Changing a minibinder against a putative peptidoglycan binding domain

The surface this binder covered was made mostly of loops, with a little helix, and mixed exposed backbone with nonpolar and charged side chains. It belonged to a putative peptidoglycan binding domain-containing protein from Geobacteraceae. All structures and outcomes here were computed, and none was measured.

Target sequence: MGALTDSVGKNGANLKQDVMRVQRLLKTAGLDPGPDDGLCGNETIRAIKDFQSRFSANPNGLIEAEGPTWRKLAEVQQRSLGE

Starting binder, 90 residues: DKSKERLQEIYDQFNAFITDKISELLEAAKKDPEAARKLRAKALARLQRVFDNYVERISDAADDDGDKELAELLKEFMRRRINQLIKLLQ

The two are predicted to dock like this:
């Protein structure tokens, strides 16, 4: 349900729709991933690491499908909708 | 030539993914050849999905005849890269 198909980030699969979804949620979380064009550039990877640093000591810049970073990022969407 | 730059960017992301997976599998094969063999079936399905996604993306980004020529060349390079990875899984 709204899950990623594959990984997004540093050396990830970076499928277009996955990357666009992550970019939009990072913007909602107050970060700047660059344009939400479905290309995972350095700005997107940096924003992933910045997001991960909120709950991890070792940000790796990679979001696995159904992994902990994705679960935290999906909470951003739910919090935004509930407000 | 923004469209040709976009085609190259799409290929570069595909190539980075494949290069990372080749490195990962070579390291796994050094440690445990049986584990590397078990990873093959999972890797093949994933690689096919990724390849299909990037082929569609390359095709969609090509606007004119020059773009289409470049797109076909990049798709051929992508096939070569995937075949390299598949051969390493044997």
């Amino acid at each position: 349900m709204g899950a990623l198909t594959d990984s997004v980030g540093k050396n990830g699969a970076n499928l277009k729709q996955d990357v666009m979804r992550v970019q939009r949620l990072l913007k909602t979380a107050g970060l700047d991933p660059g344009p939400d064009d479905g290309l995972c550039g350095n700005e997107t990877i940096r924003a992933i690491k910045d997001f991960q640093s909120r709950f991890s000591a070792n940000p790796n810049g990679l979001i696995e499908a159904e992994g902990p970073t994705w679960r935290k990022l999906a909470e951003v969407q739910q919090r935004s909708l509930g407000e | 030539d923004k469209s040709k730059e976009r085609l190259q960017e799409i290929y570069d992301q595909f190539n980075a993914f494949i290069t990372d997976k080749i490195s990962e599998l070579l390291e796994a094969a050094k440690k445990d050849p049986e584990a590397a063999r078990k990873l093959r079936a999972k890797a093949l399905a994933r690689l096919q999905r990724v390849f299909d996604n990037y082929v569609e993306r390359i095709s969609d980004a090509a606007d004119d005849d020059g773009d289409k020529e470049l797109a076909e060349l990049l798709k051929e390079f992508m096939r070569r890269r995937i075949n390299q990875l598949i051969k390493l899984l044997q």

On the binder's first helix, R6 formed a salt bridge with target D37, Q13 lay against target L39 and C40, F17 covered target G12 and A13, and D20 touched target N11. On the second helix, R46 and R49 paired with target D6, V50 and N53 met target L15, and Y54 and R57 hydrogen bonded to loop backbone. Each candidate was made from, and compared with, the best design so far, called the template.

1. With R6Y, E9I and R57M together, the modelled interface improved. Position 6 gave up its salt bridge to target D37, while I9 settled against target L39, which the glutamate had only grazed. M57 still leaned on target K16 but lost the arginine's hydrogen bonds to the backbone of target N14 and G38, and binder Q13 stopped packing on target C40. Nonpolar contact near L39 and less positive charge beside K16 may have outweighed these losses, though no change was isolated. All three entered the template.

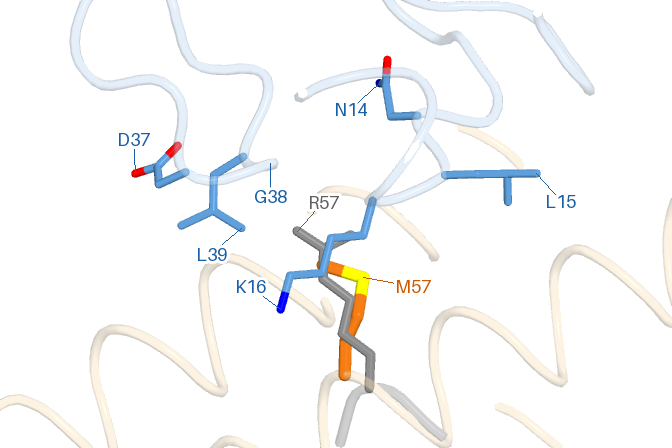
R57M near target N14, K16, G38 and L39, with the old side chain gray, the new one orange and target residues blue. Throughout, dashed lines are the polar contacts of just the one model drawn; the text follows the consensus of the predictions, so the two can differ.

2. The candidate with D20R and N53S ranked lower. R20 on the first helix gained a salt bridge to target E64 and hydrogen bonds to target S7 and the N11 backbone. On the second helix, however, S53 lost the asparagine's packing on target L15 and its bond to the K16 backbone, and binder R49 and Y54 also shed contacts. The new polar links may not have made up for a looser second helix.

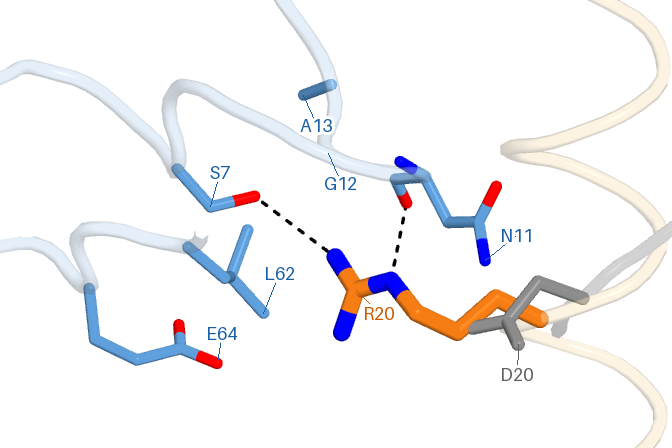
D20R with target S7, N11 and E64.

3. F17T was predicted to be very harmful. The phenylalanine on the first helix had lain over target G12 and A13, and with threonine the binder had no reliable placement. Glycine and alanine leave a loop's backbone exposed, which suits a broad, flat ring, and threonine was probably too small to cover it.

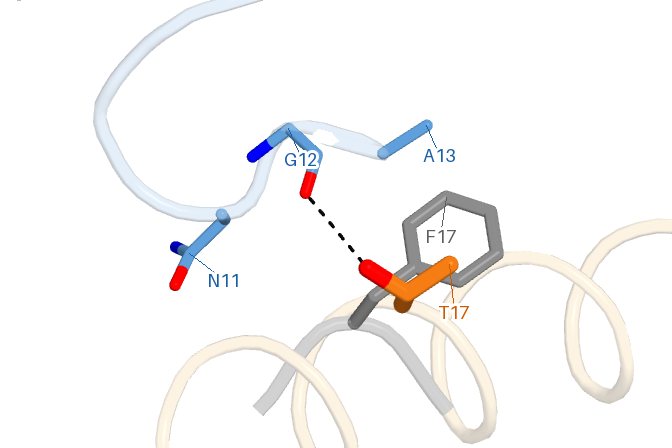
F17T beside target N11, G12 and A13.

4. F17V ranked far lower, again without a trustworthy docked structure. Valine has threonine's shape but no hydroxyl, so polarity alone could not explain the previous result. The patch at target G12 and A13 seemed to need the ring's size and shape, and F17 stayed.

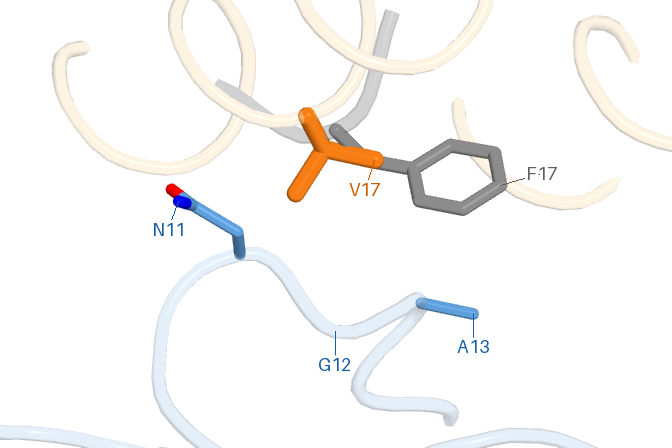
F17V beside target N11, G12 and A13.

5. Q13N, on the first helix, was expected to help. In the template, the glutamine only brushed target N14, L39 and C40, whereas asparagine hydrogen bonded to the C40 backbone. Binder I10 also came against target L39, although Y54 lost its bond to the target N14 backbone. An amide one carbon shorter apparently fitted the distance to this loop better, and it was kept.

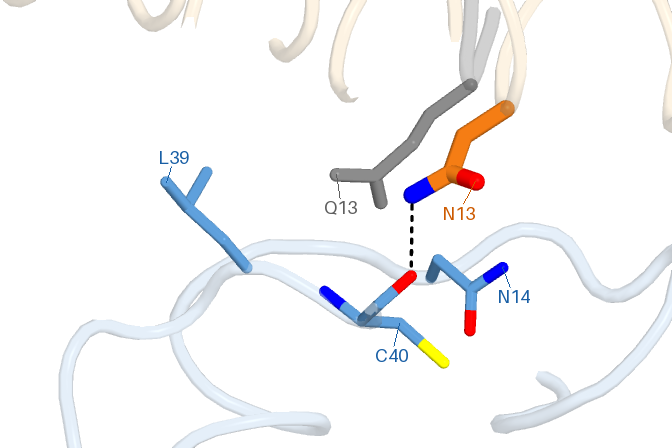
Q13N among target N14, L39 and C40.

6. The pair D20E and D52P ranked higher. E20 rested on target N11 as the aspartate had, and position 52, on the second helix, had no lasting target contact before or after. Binder R46 gained a hydrogen bond to target S7, while R49 left target L15. Proline can bend a helix and may have shifted these neighbours, but the contacts gave no clear explanation. Both changes were carried forward.

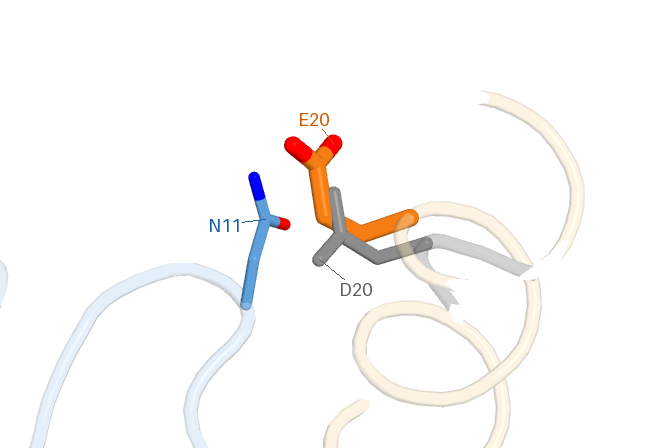
D20E next to target N11.

7. After D60W, the modelled interface deteriorated sharply. The aspartate on the second helix had made no stable contact with the target, yet tryptophan left the complex without a dependable arrangement. The large ring may have crowded the nearby target K16, D37 and L39. The template kept D60.

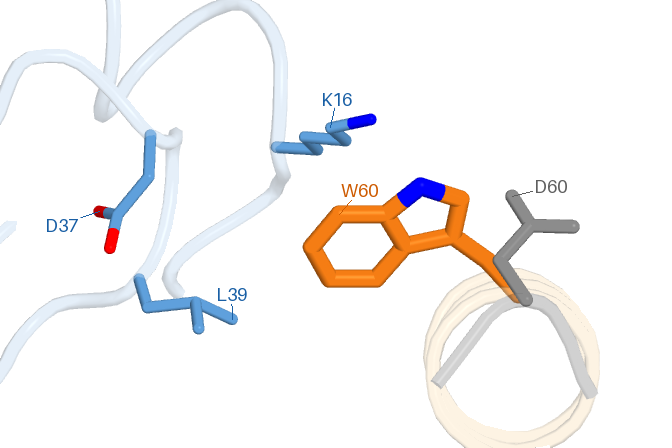
D60W with target K16, D37 and L39.

8. Y54Q with D60Q was expected to hurt badly. On the second helix, Y54 had hydrogen bonded to the backbone of target A13, which Q54 scarcely reached. Q60 found hydrogen bonds to target K16 and the D37 backbone and packed on L39. Contacts along the first helix were rearranged, with binder N13 trading the backbone of target C40 for that of N11, and I10 and E20 losing their packing. This suggested that the binder had slid into a poorer position, though either change could have caused it.

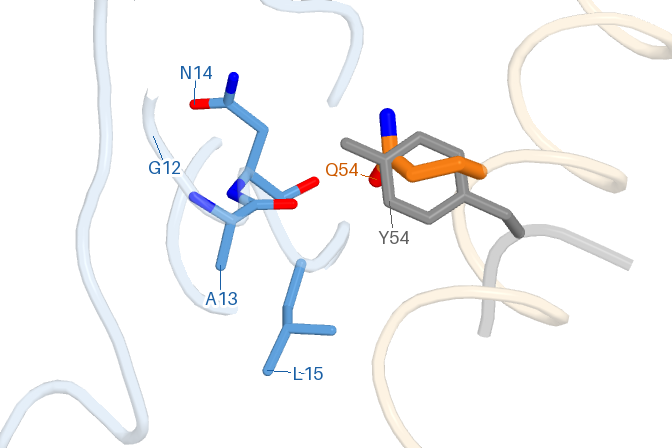
Y54Q near target A13, N14 and L15.

9. I10L and E20N, both on the first helix, were predicted to be helpful. The partners stayed the same, target L39 for position 10 and target N11 for position 20, so the contacts did not account for the gain. Leucine generally suits a helix better than isoleucine, and a neutral amide might sit more easily than an acid near target E64. The template took both.

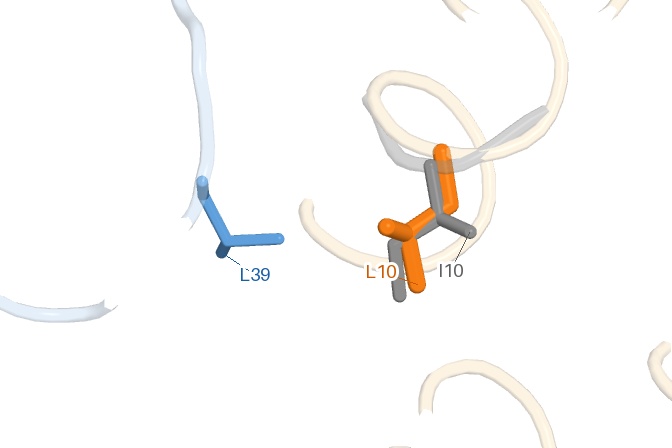
I10L against target L39.

10. The modelled interface improved with A16N and V50A. Position 16 on the first helix only skimmed target N11 in either form. On the second helix, alanine gave up most of the valine's contact with target L15, while binder N13 gained packing on target N14. A smaller residue at 50 may have let the binder settle differently, but its effect could not be separated from that of A16N. Both were retained.

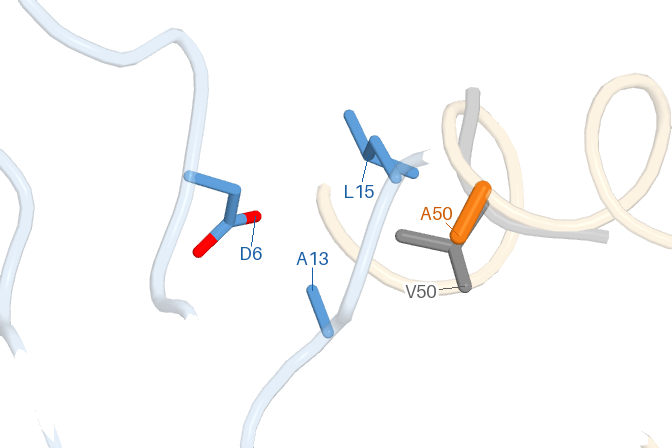
V50A with target D6, A13 and L15.

11. Combining N13M and F17H gave a candidate that ranked much lower and could not be docked with confidence. Methionine lacked the amide that had bonded to the target C40 backbone, and histidine offered target G12 and A13 a smaller, more polar ring. Either loss from the first helix might have been enough.

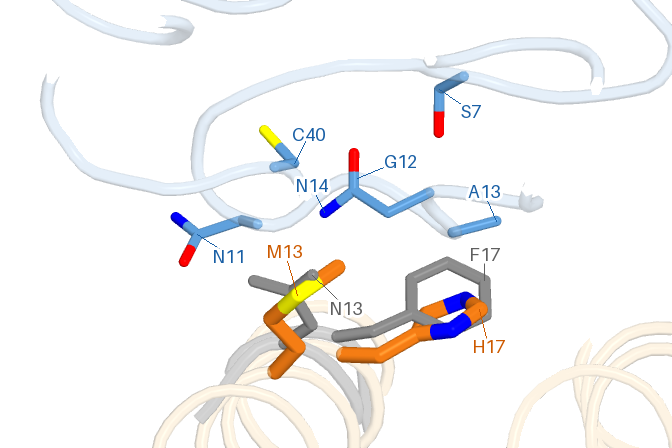
N13M and F17H, with the variant laid onto the earlier design's pose, near target G12, A13, N14 and C40.

12. P33G plus R37E was predicted to do considerable harm. Neither second-helix position held a contact with the target before or after, and the only new interaction was a salt bridge from binder R46 to target E64. The contacts did not explain the drop. Added flexibility from glycine, or the reversed charge, may have disturbed the binder's own structure.

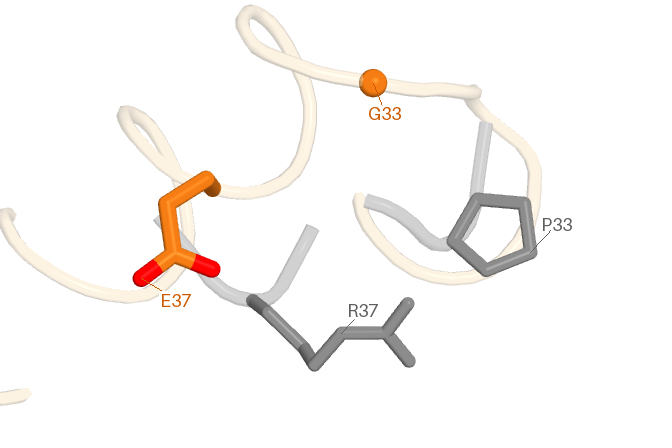
P33G and R37E, with the old binder laid onto the new pose and no target residue close enough to draw.

13. Y6R with R37E ranked lower. By now Y6 on the first helix packed on target L39, and the restored arginine did so too, without recovering its original salt bridge to target D37. A ring may be the better partner for that leucine. However, binder E37, still clear of the target, appeared in both this candidate and the last and could have contributed to each decline.

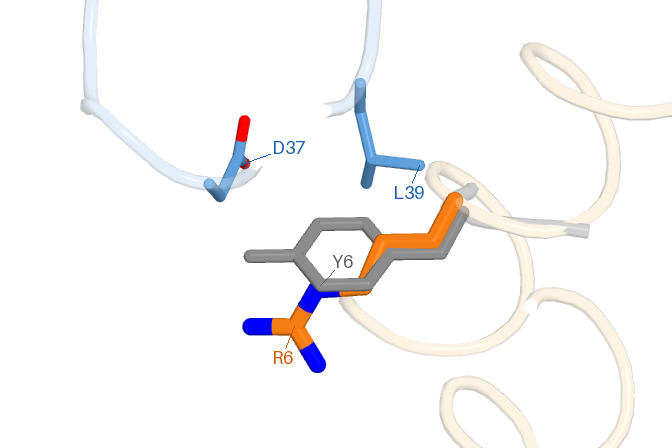
Y6R near target D37 and L39.

14. With L10Q and N53Q, the modelled interface deteriorated markedly. Q10 still met target L39, but put a polar amide against a nonpolar side chain. Q53 kept its contact with target L15 and lost the bond to the K16 backbone, as serine had, hinting that asparagine's length mattered. Binder N13 also came off target N14, and new contacts from R46 to target D6 and E64 did not compensate.

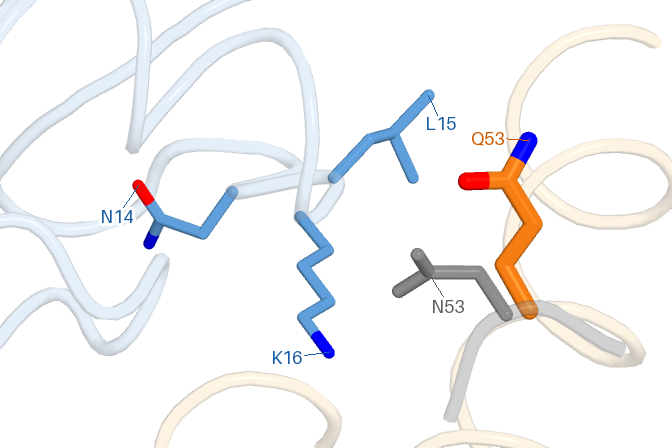
N53Q beside target N14, L15 and K16.

15. L10M and A50P were expected to hurt substantially. Methionine preserved the packing on target L39. P50 pressed on target A13, where the alanine had lightly touched L15, and binder R46 lost its hydrogen bond to target S7. Unlike the proline accepted at 52, this one faced the target and may have distorted the contacting side of the helix, although the methionine could share the blame.

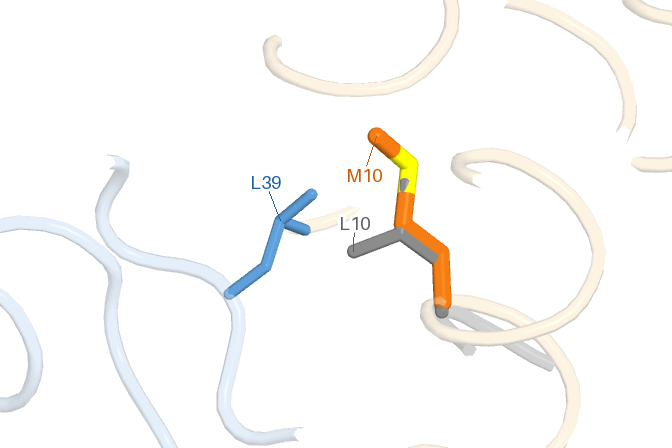
L10M against target L39.

16. The conservative pair F17Y and R49K ranked far lower. Tyrosine still covered target G12 and A13, but K49 lost the arginine's salt bridge to target D6 and its packing on T5, and binder R46 let go of target S7. Lysine keeps the charge but lacks the flat guanidinium group that pairs well with a carboxylate. That was the visible loss, though the added hydroxyl at 17 may also have carried a cost.

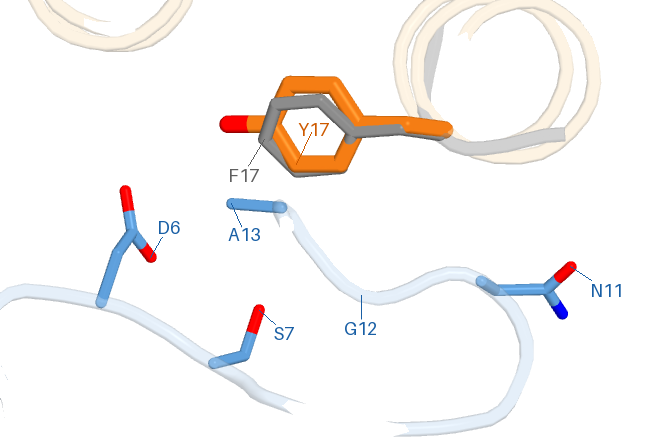
F17Y with target D6, S7, G12 and A13.

17. L10V with F17M was predicted to be strongly harmful. The shorter valine hardly reached target L39, and methionine touched target A13 while leaving G12 uncovered. Binder N13 and R46 lost their contacts with target N14 and S7 respectively, although R49 gained one with L15. Both new residues were nonpolar, which suggested that reach and shape counted as well as hydrophobicity.

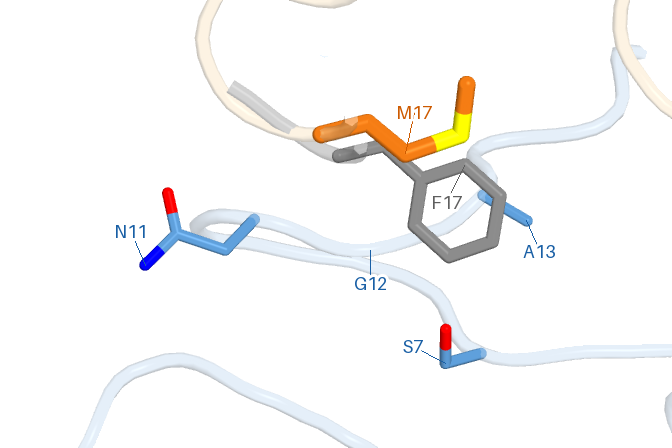
F17M near target G12 and A13.

18. On introducing N13L and N53G, the modelled interface deteriorated severely, leaving no credible binding position. The two asparagines, one on each helix, had hydrogen bonded to the backbone of target C40 and K16 and packed on N14 and L15. Neither replacement had a side chain able to make such bonds, and glycine may also have weakened the second helix.

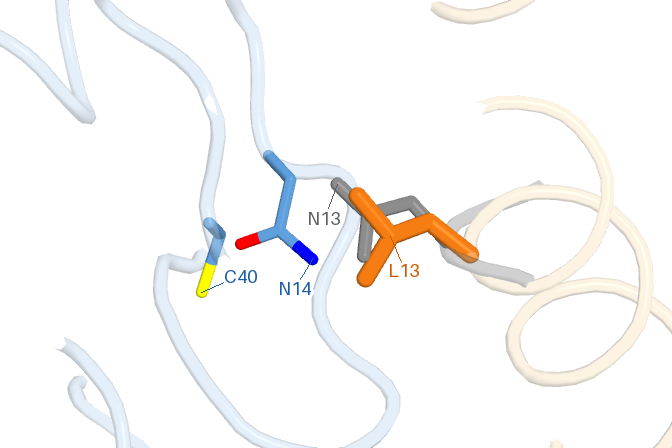
N13L, with the variant laid onto the earlier design's pose, near target N14 and C40.

19. Y6F together with M57Q ranked much lower. F6 packed on target L39 just as the tyrosine had. On the second helix, M57 had spanned target K16 and L39, whereas Q57 kept L39, left K16 and hydrogen bonded to the N14 backbone. The starting arginine had made that bond too, so nonpolar packing seemed more useful here, though losing the hydroxyl at 6 could also have mattered.

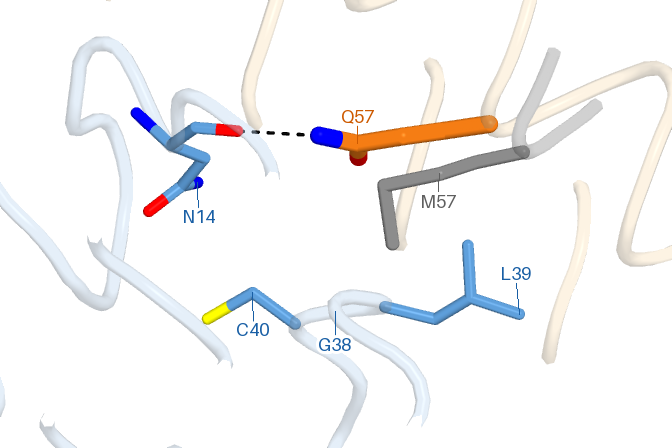
M57Q, with the old binder laid onto the new pose, near target N14, G38, L39 and C40.

The best design was candidate 10, which ranked far higher than the start and had a confidently predicted interface. It carried R6Y, E9I, I10L, Q13N, A16N, D20N, V50A, D52P and R57M.

Final sequence: DKSKEYLQILYDNFNNFITNKISELLEAAKKDPEAARKLRAKALARLQRAFPNYVEMISDAADDDGDKELAELLKEFMRRRINQLIKLLQ

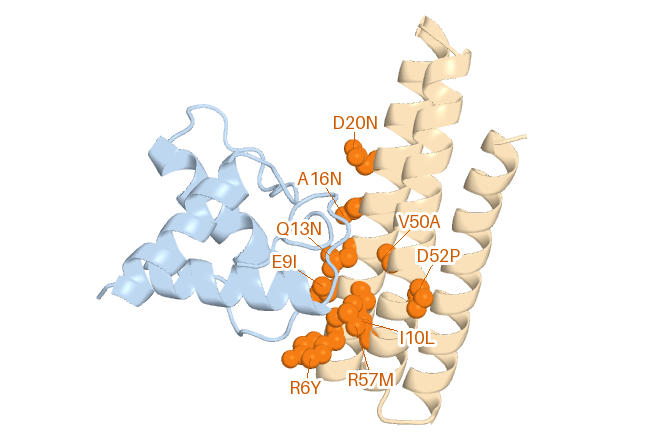
The final complex, with the target pale blue, the binder pale orange and side chains that differ from the start as orange spheres.

The predictions favored a binder that covered the target's exposed loops with closely fitting side chains. The clearest single-change evidence was for phenylalanine at 17 over target G12 and A13, and asparagine at 13 reaching the target C40 backbone. Candidates with several changes pointed to Y6, L10 and M57 as largely nonpolar cover for target L39, with M57 also lying on K16. They also supported N53 and Y54 as hydrogen bond partners for the backbone of target K16 and A13, and arginine at 49 beside target D6. R46 at target D6 and S7, and N20 at target N11, completed the interface.

The predictions disfavored small residues at 17 and tryptophan at 60. Less certainly, they went against replacing the asparagines at 13 and 53, polar or shorter residues at 10, proline at 50, and altering binder P33 and R37 away from the interface. Extra salt bridges and hydrogen bonds appeared in several lower-ranked candidates, so the models gave little reason to add them at the expense of the existing fit.